The target is a bacterial PsbP C-terminal domain-containing protein, or possibly one domain of it. Its binding site spans helices, strands and loops, and mixes hydrophobic patches with charged and polar groups.

Target sequence: MRISTTSKLFLSILLLLASFSAAQAQTQFTERKGGHSYSMEIPSYMVKTYELNDVASLQYFNKNKEAYAIVIEDSKDELETKGLLFENATEFLDNFATDYKKDEKRRKLSKTKAFESNGNQVAQNEVKWTDEDGDFFMLLTVVETKTHFYKVICWTIAANAPQLKEDFKHLSASIKD

Starting minibinder, 76 residues: GMKEDLIALLEFHKEVAKIKEKEEFKKAYKEASEKLRAFVKEYLPEVEKSPKEIKDKFEELKEVFYKLINHYLSLR

Predicted structure:
């Protein structure tokens, strides 16, 4: 089969278009500091805010995407002063997640998955619910380091979840302290 | 004593769990948290040596406090 000059040009243009499309789909991440002791990778399209949660040490969002992320840190030493001991990230997450949004319509909590990231133990699950503001998706993650449990809470409207879920997973597993 | 303080603290935590107004809850939660810290500091060894009934009541206190934590975190 002979490939003409026109066919070679068309194929080259098609490859360029595919490369452009792949680059447009790839999320860029920026390293961000939380509190005074940890860092994580946040999608570059998110900007810092202080308006999501009073106790979070890191808060980012993008209004146009309806993407929200917060981190709440709990020192193991401080929990111990209250007699609170957890064996692992899964136990910590399950204790938090069991009652979270439990009274909302069509609330569903996935099974907790456990894995390792950056040398840390990680537990993760998903919550879906419906309230007066609409249908929501939340990714709940606990990252356990030697000294802390970090609750990484990411949420969006249900319609946006397919496009945001991989970004939420990346940011949630990225904590280093 | 330890037993009386444990019962009173458990009842206080249960009352805090009923508070619906956001700022009232946040204030009461901080008080409940500090009281639990003080109780543990003073009494934990005595609780650990106590009959099952007392240990179970302390576990109940911690479970109620977990519910307060989760409510406090959800208020924003």
């Amino acid at each position: 089969m002979r490939i003409s000059t026109t066919s070679k040009l068309f194929l080259s243009i098609l490859l360029l278009l595919a490369s452009f499309s792949a680059a447009q789909a790839q999320t860029q991440f920026t390293e961000r500091k939380g509190g005074h002791s940890y860092s994580m990778e946040i999608p570059s399209y998110m900007v810092k805010t202080y308006e999501l949660n009073d106790v979070a040490s890191l808060q980012y969002f993008n209004k146009n995407k309806e993407a929200y992320a917060i981190v709440i840190e709990d020192s193991k030493d401080e929990l111990e002063t209250k007699g609170l001991l957890f064996e692992n990230a899964t136990e910590f997450l399950d204790n938090f997640a069991t009652d979270y949004k439990k009274d909302e319509k069509r609330r569903k909590l996935s099974k907790t998955k456990a894995f390792e990231s950056n040398g840390n133990q990680v537990a993760q699950n998903e919550v879906k619910w419906t309230d007066e503001d609409g249908d929501f998706f939340m990714l709940l993650t606990v990252v356990e380091t030697k000294t802390h449990f970090y609750k990484v809470i990411c949420w969006t409207i249900a319609a946006n979840a397919p496009q945001l879920k991989e970004d939420f997973k990346h940011l949630s597993a990225s904590i280093k302290d | 004593g330890m037993k009386e303080d444990l019962i009173a603290l458990l009842e206080f935590h249960k009352e805090v769990a009923k508070i619906k107004e956001k700022e009232e809850f946040k204030k009461a939660y901080k008080e409940a948290s500090e009281k639990l810290r003080a109780f543990v500091k003073e009494y934990l060894p005595e609780v650990e040596k106590s009959p099952k009934e007392i240990k179970d009541k302390f576990e109940e206190l911690k479970e109620v406090f977990y519910k307060l934590i989760n409510h406090y975190l959800s208020l924003r």

The binder's helix 2 lies against target residues T81, K82 and G83. Helix 3 covers the target's L84, F86, F96 and I72, and the tail meets the target loop from E51 to V55. Structures and outcomes alike are computed: each effect comes from a predicted interface score, untested by experiment. Every mutant is built on and compared with the best design so far, called the template.

What happens with I to M at position 69 and S to M at position 74? Both sit in helix 3, where I69 grazes the target's L84 and S74 grazes its Y100.

Prediction: A large gain, and this mutant becomes the template. M74 packs against target F96 and Y100, M69 finds no steady partner, and binder L73 loses contact with F96. Covering aromatic rings with a flexible, nonpolar side chain probably helps, though neither swap is tested alone.

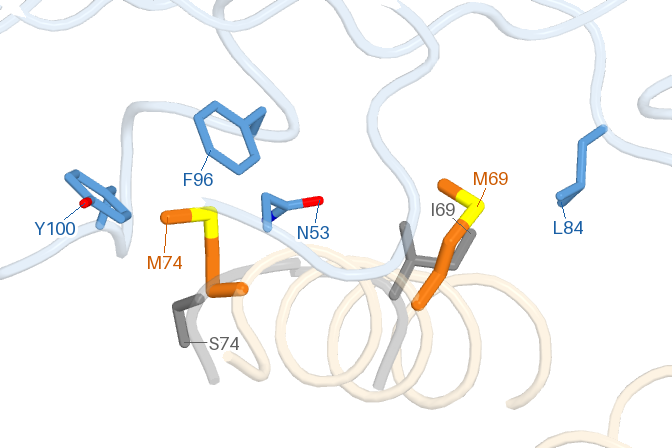
S to M at 74 and I to M at 69 near target N53, L84, F96 and Y100, with old side chains gray, new ones orange and target residues blue. Dashes in these pictures mark polar contacts in a single prediction; the discussion ignores those that don't recur across predictions.

How does the binder respond to R to E at position 37 and F to Y at position 58? In helix 2, R37 forms a salt bridge with target E78, hydrogen-bonds to T81 and rests against T81 and the like-charged K82. F58, in helix 3, has no steady target contact.

Prediction: The mutant is inferior by the score and is set aside. E37 keeps only the packing against T81, Y58 brushes target K82 and G83, and binder S33 loses its hydrogen bond to K82. Giving up the bridge to E78 is a likely cost.

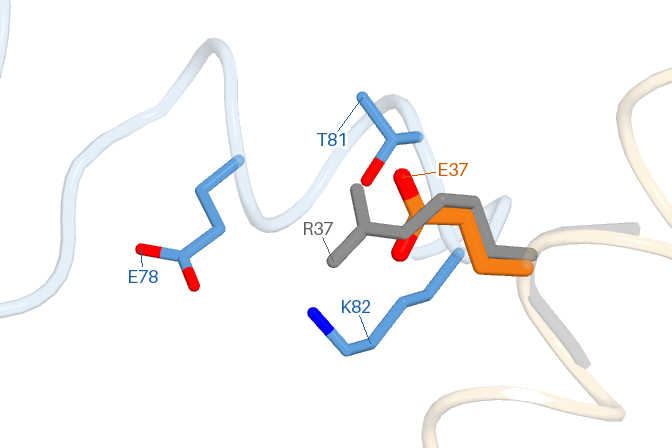
R to E at 37, with target E78, T81 and K82.

What does L to W at position 75 do? This tail leucine only skims the target's N53 and D54.

Prediction: The score is about level, and the template stays. W75 makes no lasting contact, so its larger surface seems to go unused. Elsewhere, binder R37 stops packing against target T81.

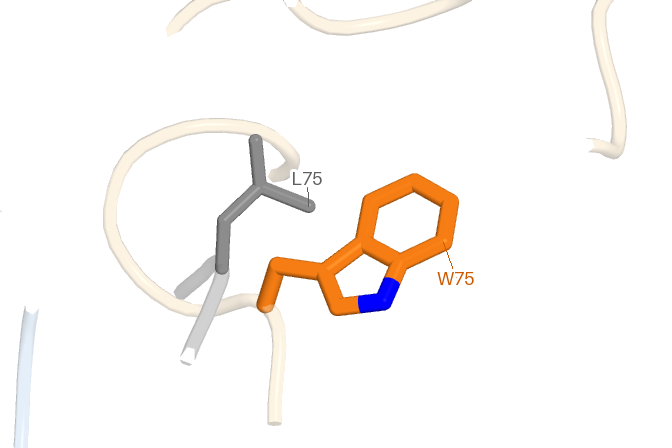
L to W at 75, with no target residue close enough to draw.

What follows from F to Q at position 65? The helix 3 phenylalanine lies against the target's K82 and L84.

Prediction: A large loss, so F65 is kept. The mutant cannot be placed reliably on the target, leaving no new contacts to read. A polar amide is probably a poor substitute for a ring that covers leucine and the hydrocarbon stem of lysine.

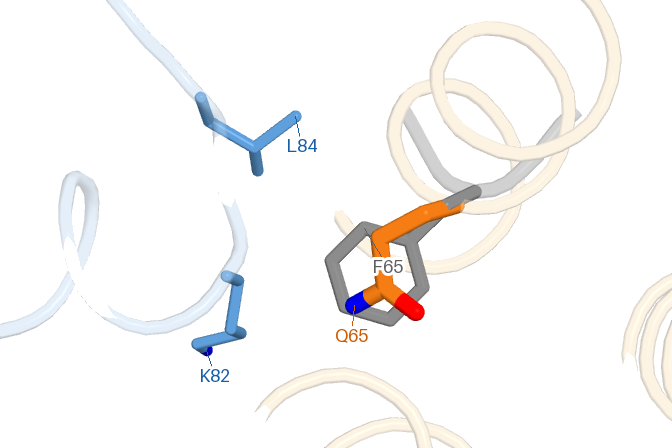
F to Q at 65, with target K82 and L84.

What about N to I at position 70 with Y to K at position 72? In helix 3, N70 rests on the target's F96 and Y72 on its V55.

Prediction: Far inferior by the score, this pair is dropped. No dependable binding arrangement emerges. One swap removes an amide able to hydrogen-bond, and the other puts a charge where a ring met valine, so either could be responsible.

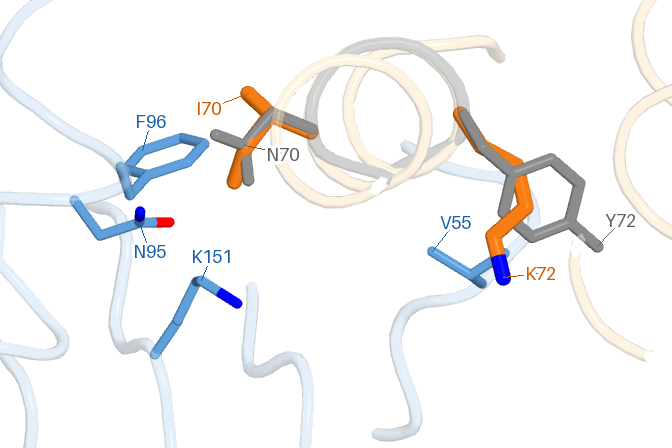
N to I at 70 and Y to K at 72, laid onto the template's pose, with target V55, N95, F96 and K151.

How do L to F at position 36 and L to Y at position 75 fare? L36 in helix 2 packs against target K82, while L75 lightly touches target N53 and D54.

Prediction: The loss is large, the mutant's placement is uncertain, and the template stands. Since position 75 tolerates tryptophan, suspicion falls on position 36, where a rigid ring may not fit the leucine's space. The pairing leaves this unproven.

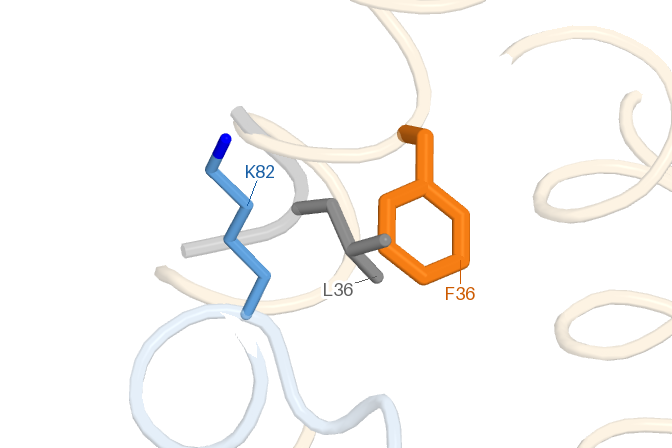
L to F at 36, with target K82.

What comes of K to G at position 67 and N to R at position 70? On helix 3, K67 just reaches the target's D99, and N70 lies against its F96.

Prediction: The mutant is far inferior by the score, and neither swap is kept. R70 still packs against F96, hydrogen-bonds to the backbone of target N95 and forms a salt bridge with D99, while G67 has no steady partner. These contacts do not explain the loss. Glycine may destabilize the helix, or arginine may be costly to hold in place.

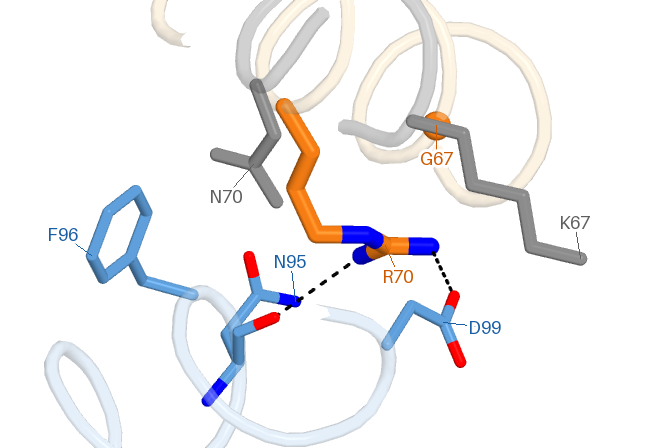
N to R at 70 and K to G at 67, with target N95, F96 and D99.

What is the effect of Y to I at position 66? This helix 3 tyrosine contacts the target's L84, F86 and N95.

Prediction: The single swap brings a large gain and enters the template. I66 keeps L84 and F86 but lets go of N95, and binder K62 now packs against target G83. A smaller, wholly nonpolar side chain probably lets the helix settle more comfortably on this hydrophobic patch.

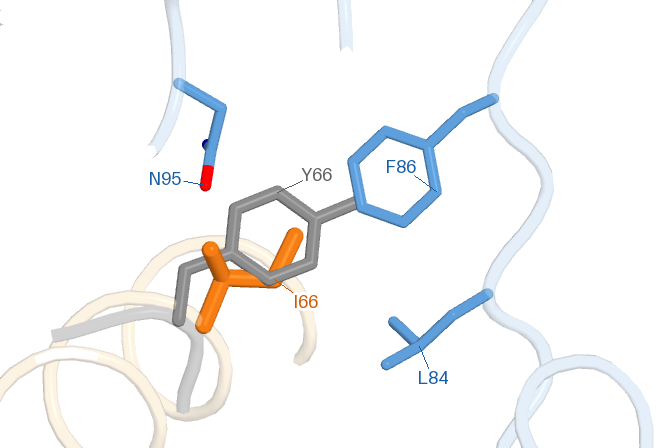
Y to I at 66, with target L84, F86 and N95.

Where do K to R at position 26 and L to S at position 73 lead? K26 in helix 2 forms a salt bridge with target D54. L73 in helix 3 packs against target V55 and I72, and its backbone hydrogen-bonds to target N53.

Prediction: Superior by the score, this mutant is the new template. R26 keeps the bridge and also packs against D54, while S73 retains N53 and I72. Elsewhere, binder K22 gains a bridge to D54, M69 reaches target L79, and the L75 backbone bonds to N53. A small residue at 73 may let the binder sit closer, though the arginine could contribute as much.

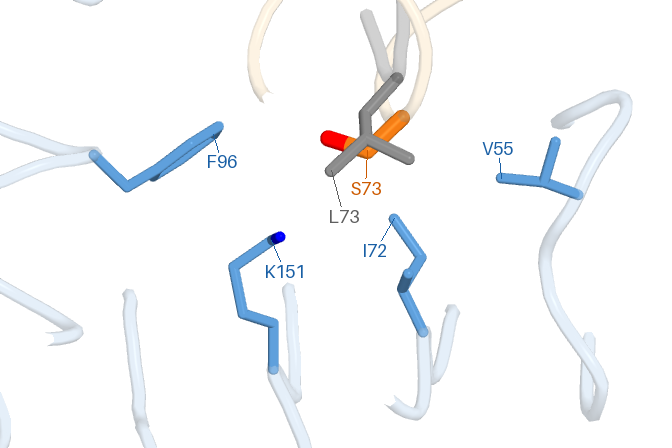
L to S at 73, with target V55, I72, F96 and K151.

What happens with S to D at position 73 and R to F at position 76? S73 touches the target's N53 and I72, while R76 in the tail only brushes target E51 through D54.

Prediction: There is no clear change, and the template is retained. D73 keeps the serine's contacts and forms a salt bridge with target K151, but sits near the like-charged target D74. F76 grazes target L52 and N53. Binder L75 loses its backbone bonds to N53 and D54, and R26 its packing against D54, so gains and costs may cancel.

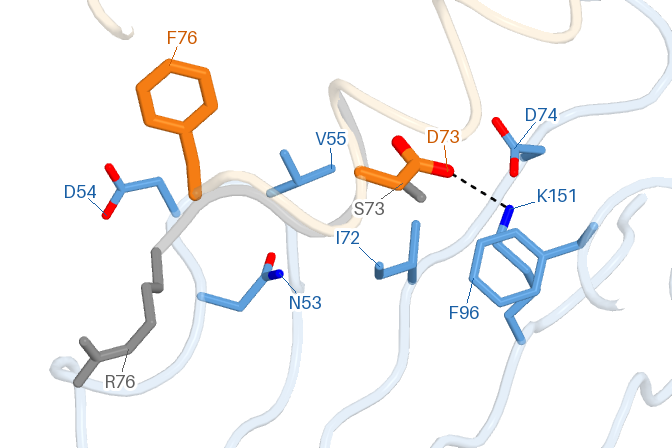
S to D at 73 and R to F at 76, with target N53, D54, V55, I72, D74, F96 and K151.

How do R to L at position 37 and M to R at position 74 compare with the template? R37 engages the target's E78, T81 and K82, and M74 lies against its F96, Y100 and I153.

Prediction: They bring a loss and are not carried forward. L37 touches only T81. R74 keeps both rings, bonds to the F96 backbone and bridges to target D99, but gives up I153. Binder S73 also gains a hydrogen bond to target K151. The new polar contacts apparently fail to repay the lost E78 bridge, the reduced nonpolar packing, or both.

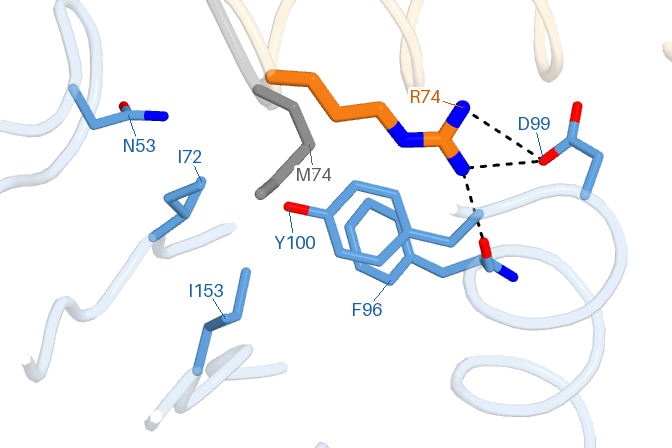
M to R at 74, with target N53, I72, F96, D99, Y100 and I153.

What about I to M at position 66 with M to V at position 74? I66 covers the target's L84 and F86, and M74 its F96, Y100 and I153.

Prediction: The two designs are about even by the score, so the template holds. M66 adds target N95, V74 keeps the rings without I153, and binder K62 packs against target G83. Both positions seem to accept other nonpolar, nonaromatic side chains, although opposing effects could be hidden.

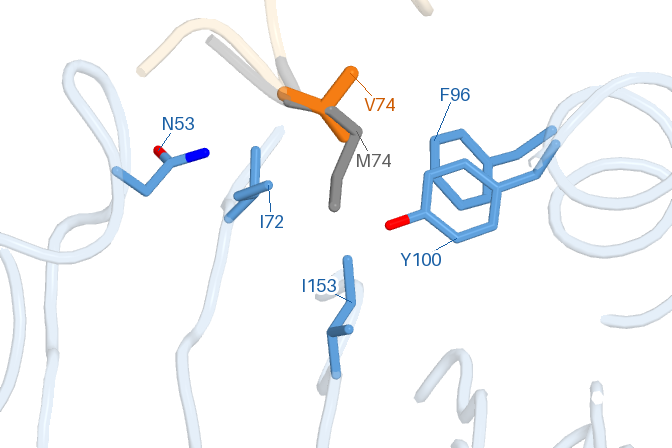
M to V at 74, with target N53, I72, F96, Y100 and I153.

What does K to R at position 67 do? The lysine makes only glancing contact with target D99.

Prediction: The score is essentially unchanged, and K67 stays. Arginine likewise only grazes D99, which suggests a peripheral position. Binder K62 gains packing against target G83, while R37 loses its packing against target T81.

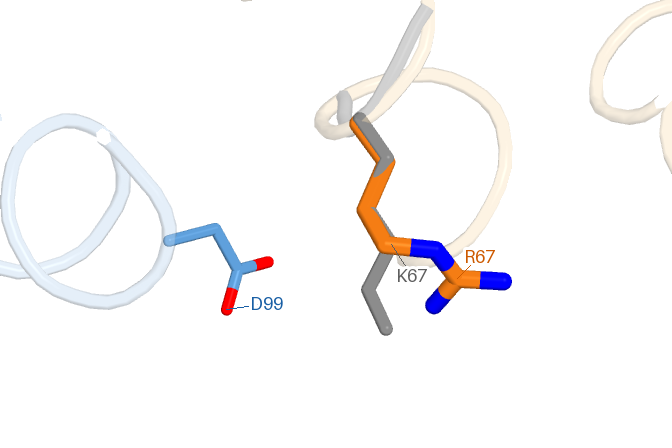
K to R at 67, with target D99.

What follows from K to T at position 62 and N to I at position 70? In helix 3, K62 hydrogen-bonds to the target's G83 backbone and rests on its L84. N70 now bonds to both backbone and side chain of target N95 and packs against F96.

Prediction: This mutant is inferior by the score and is discarded. T62 still touches L84, I70 touches N95 and F96, and binder I66 reaches N95, but the hydrogen bonds from both swapped positions vanish. Packing alone probably cannot replace them.

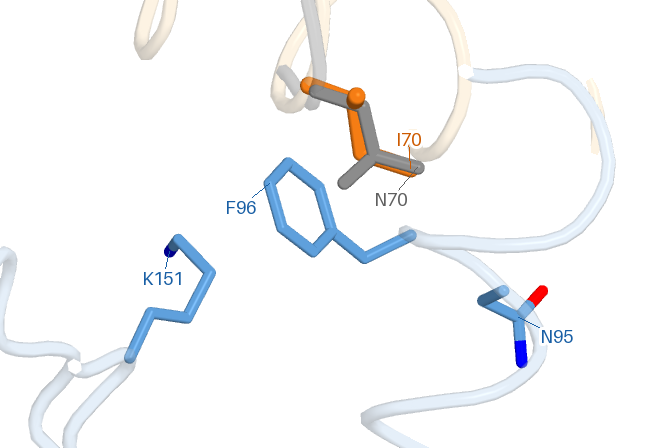
N to I at 70, with target N95, F96 and K151.

How does the binder take S to F at position 73 and R to M at position 76? S73 meets the target's N53 and I72, and R76 skims the neighboring target loop.

Prediction: The result is a loss, leaving the template in place. F73 adds packing against target D74 and K151, and M76 reaches target W155, but binder L75 loses its backbone bond with target D54. The bulky ring may push the tail away from that loop.

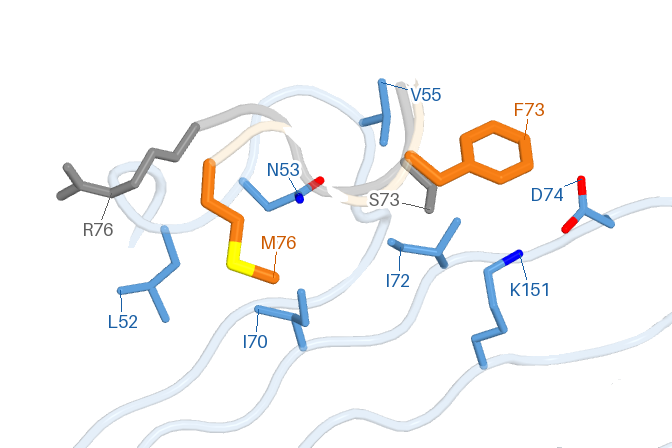
S to F at 73 and R to M at 76, with target L52, N53, V55, I70, I72, D74 and K151.

What is the effect of S to A at position 33? This helix 2 serine hydrogen-bonds to the target's K82.

Prediction: Neither a gain nor a loss is evident, and S33 remains. A33 only brushes K82, and binder R37 stops packing against that lysine. The hydrogen bond seems to be worth little, perhaps because water can replace it.

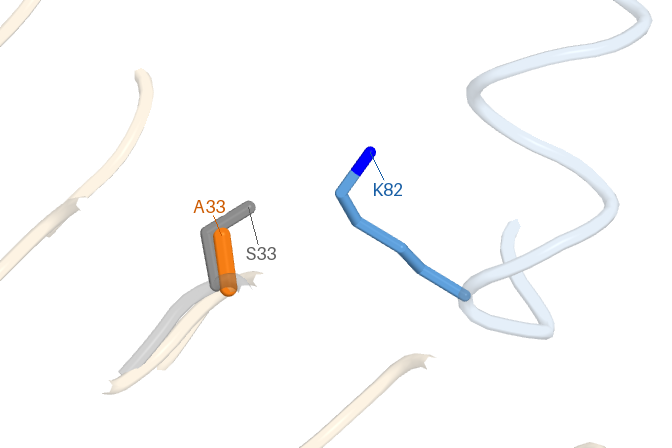
S to A at 33, with target K82.

The best design overall is far superior to the start by the score, and its interface is predicted with confidence. It carries K to R at position 26, Y to I at 66, I to M at 69, L to S at 73 and S to M at 74.

Final sequence: GMKEDLIALLEFHKEVAKIKEKEEFRKAYKEASEKLRAFVKEYLPEVEKSPKEIKDKFEELKEVFIKLMNHYSMLR

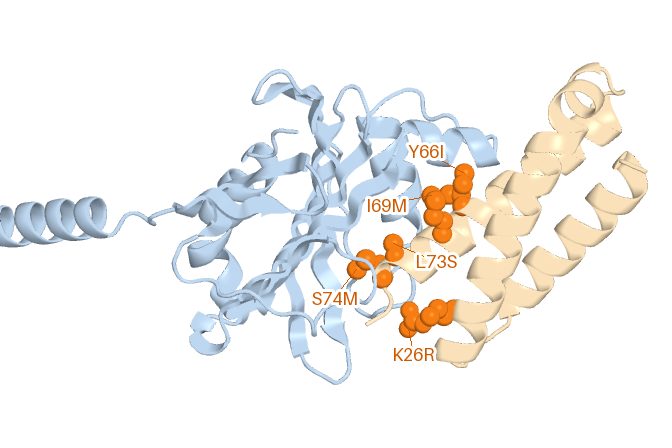
The whole final complex, with the target pale blue, the binder pale orange and side chains that differ from the start as orange spheres.

The predictions favor a binder with a nonpolar face on helix 3: phenylalanine at 65 against target K82 and L84, isoleucine or perhaps methionine at 66 against L84 and F86, and methionine or perhaps valine at 74 against F96 and Y100. Binder L36, M69 and Y72 extend this packing to target K82, L79 and V55, respectively.

Around that face, they favor specific polar partners: arginine at 37 for target E78, positive side chains at 22 and 26 for target D54, lysine at 62 for the target's G83 backbone, and asparagine at 70 for target N95. A small residue at 73 appears to suit the approach to the target loop, while the side chains at 33, 67 and 75 allow some variation.

The clearest things to avoid are glutamine at 65 and tyrosine at 66. With less certainty, because these swaps come in pairs, the predictions also disfavor rings at 36 and 73, glycine at 67, positive charges at 72 and 74, and replacing the binder's R37, K62 or N70.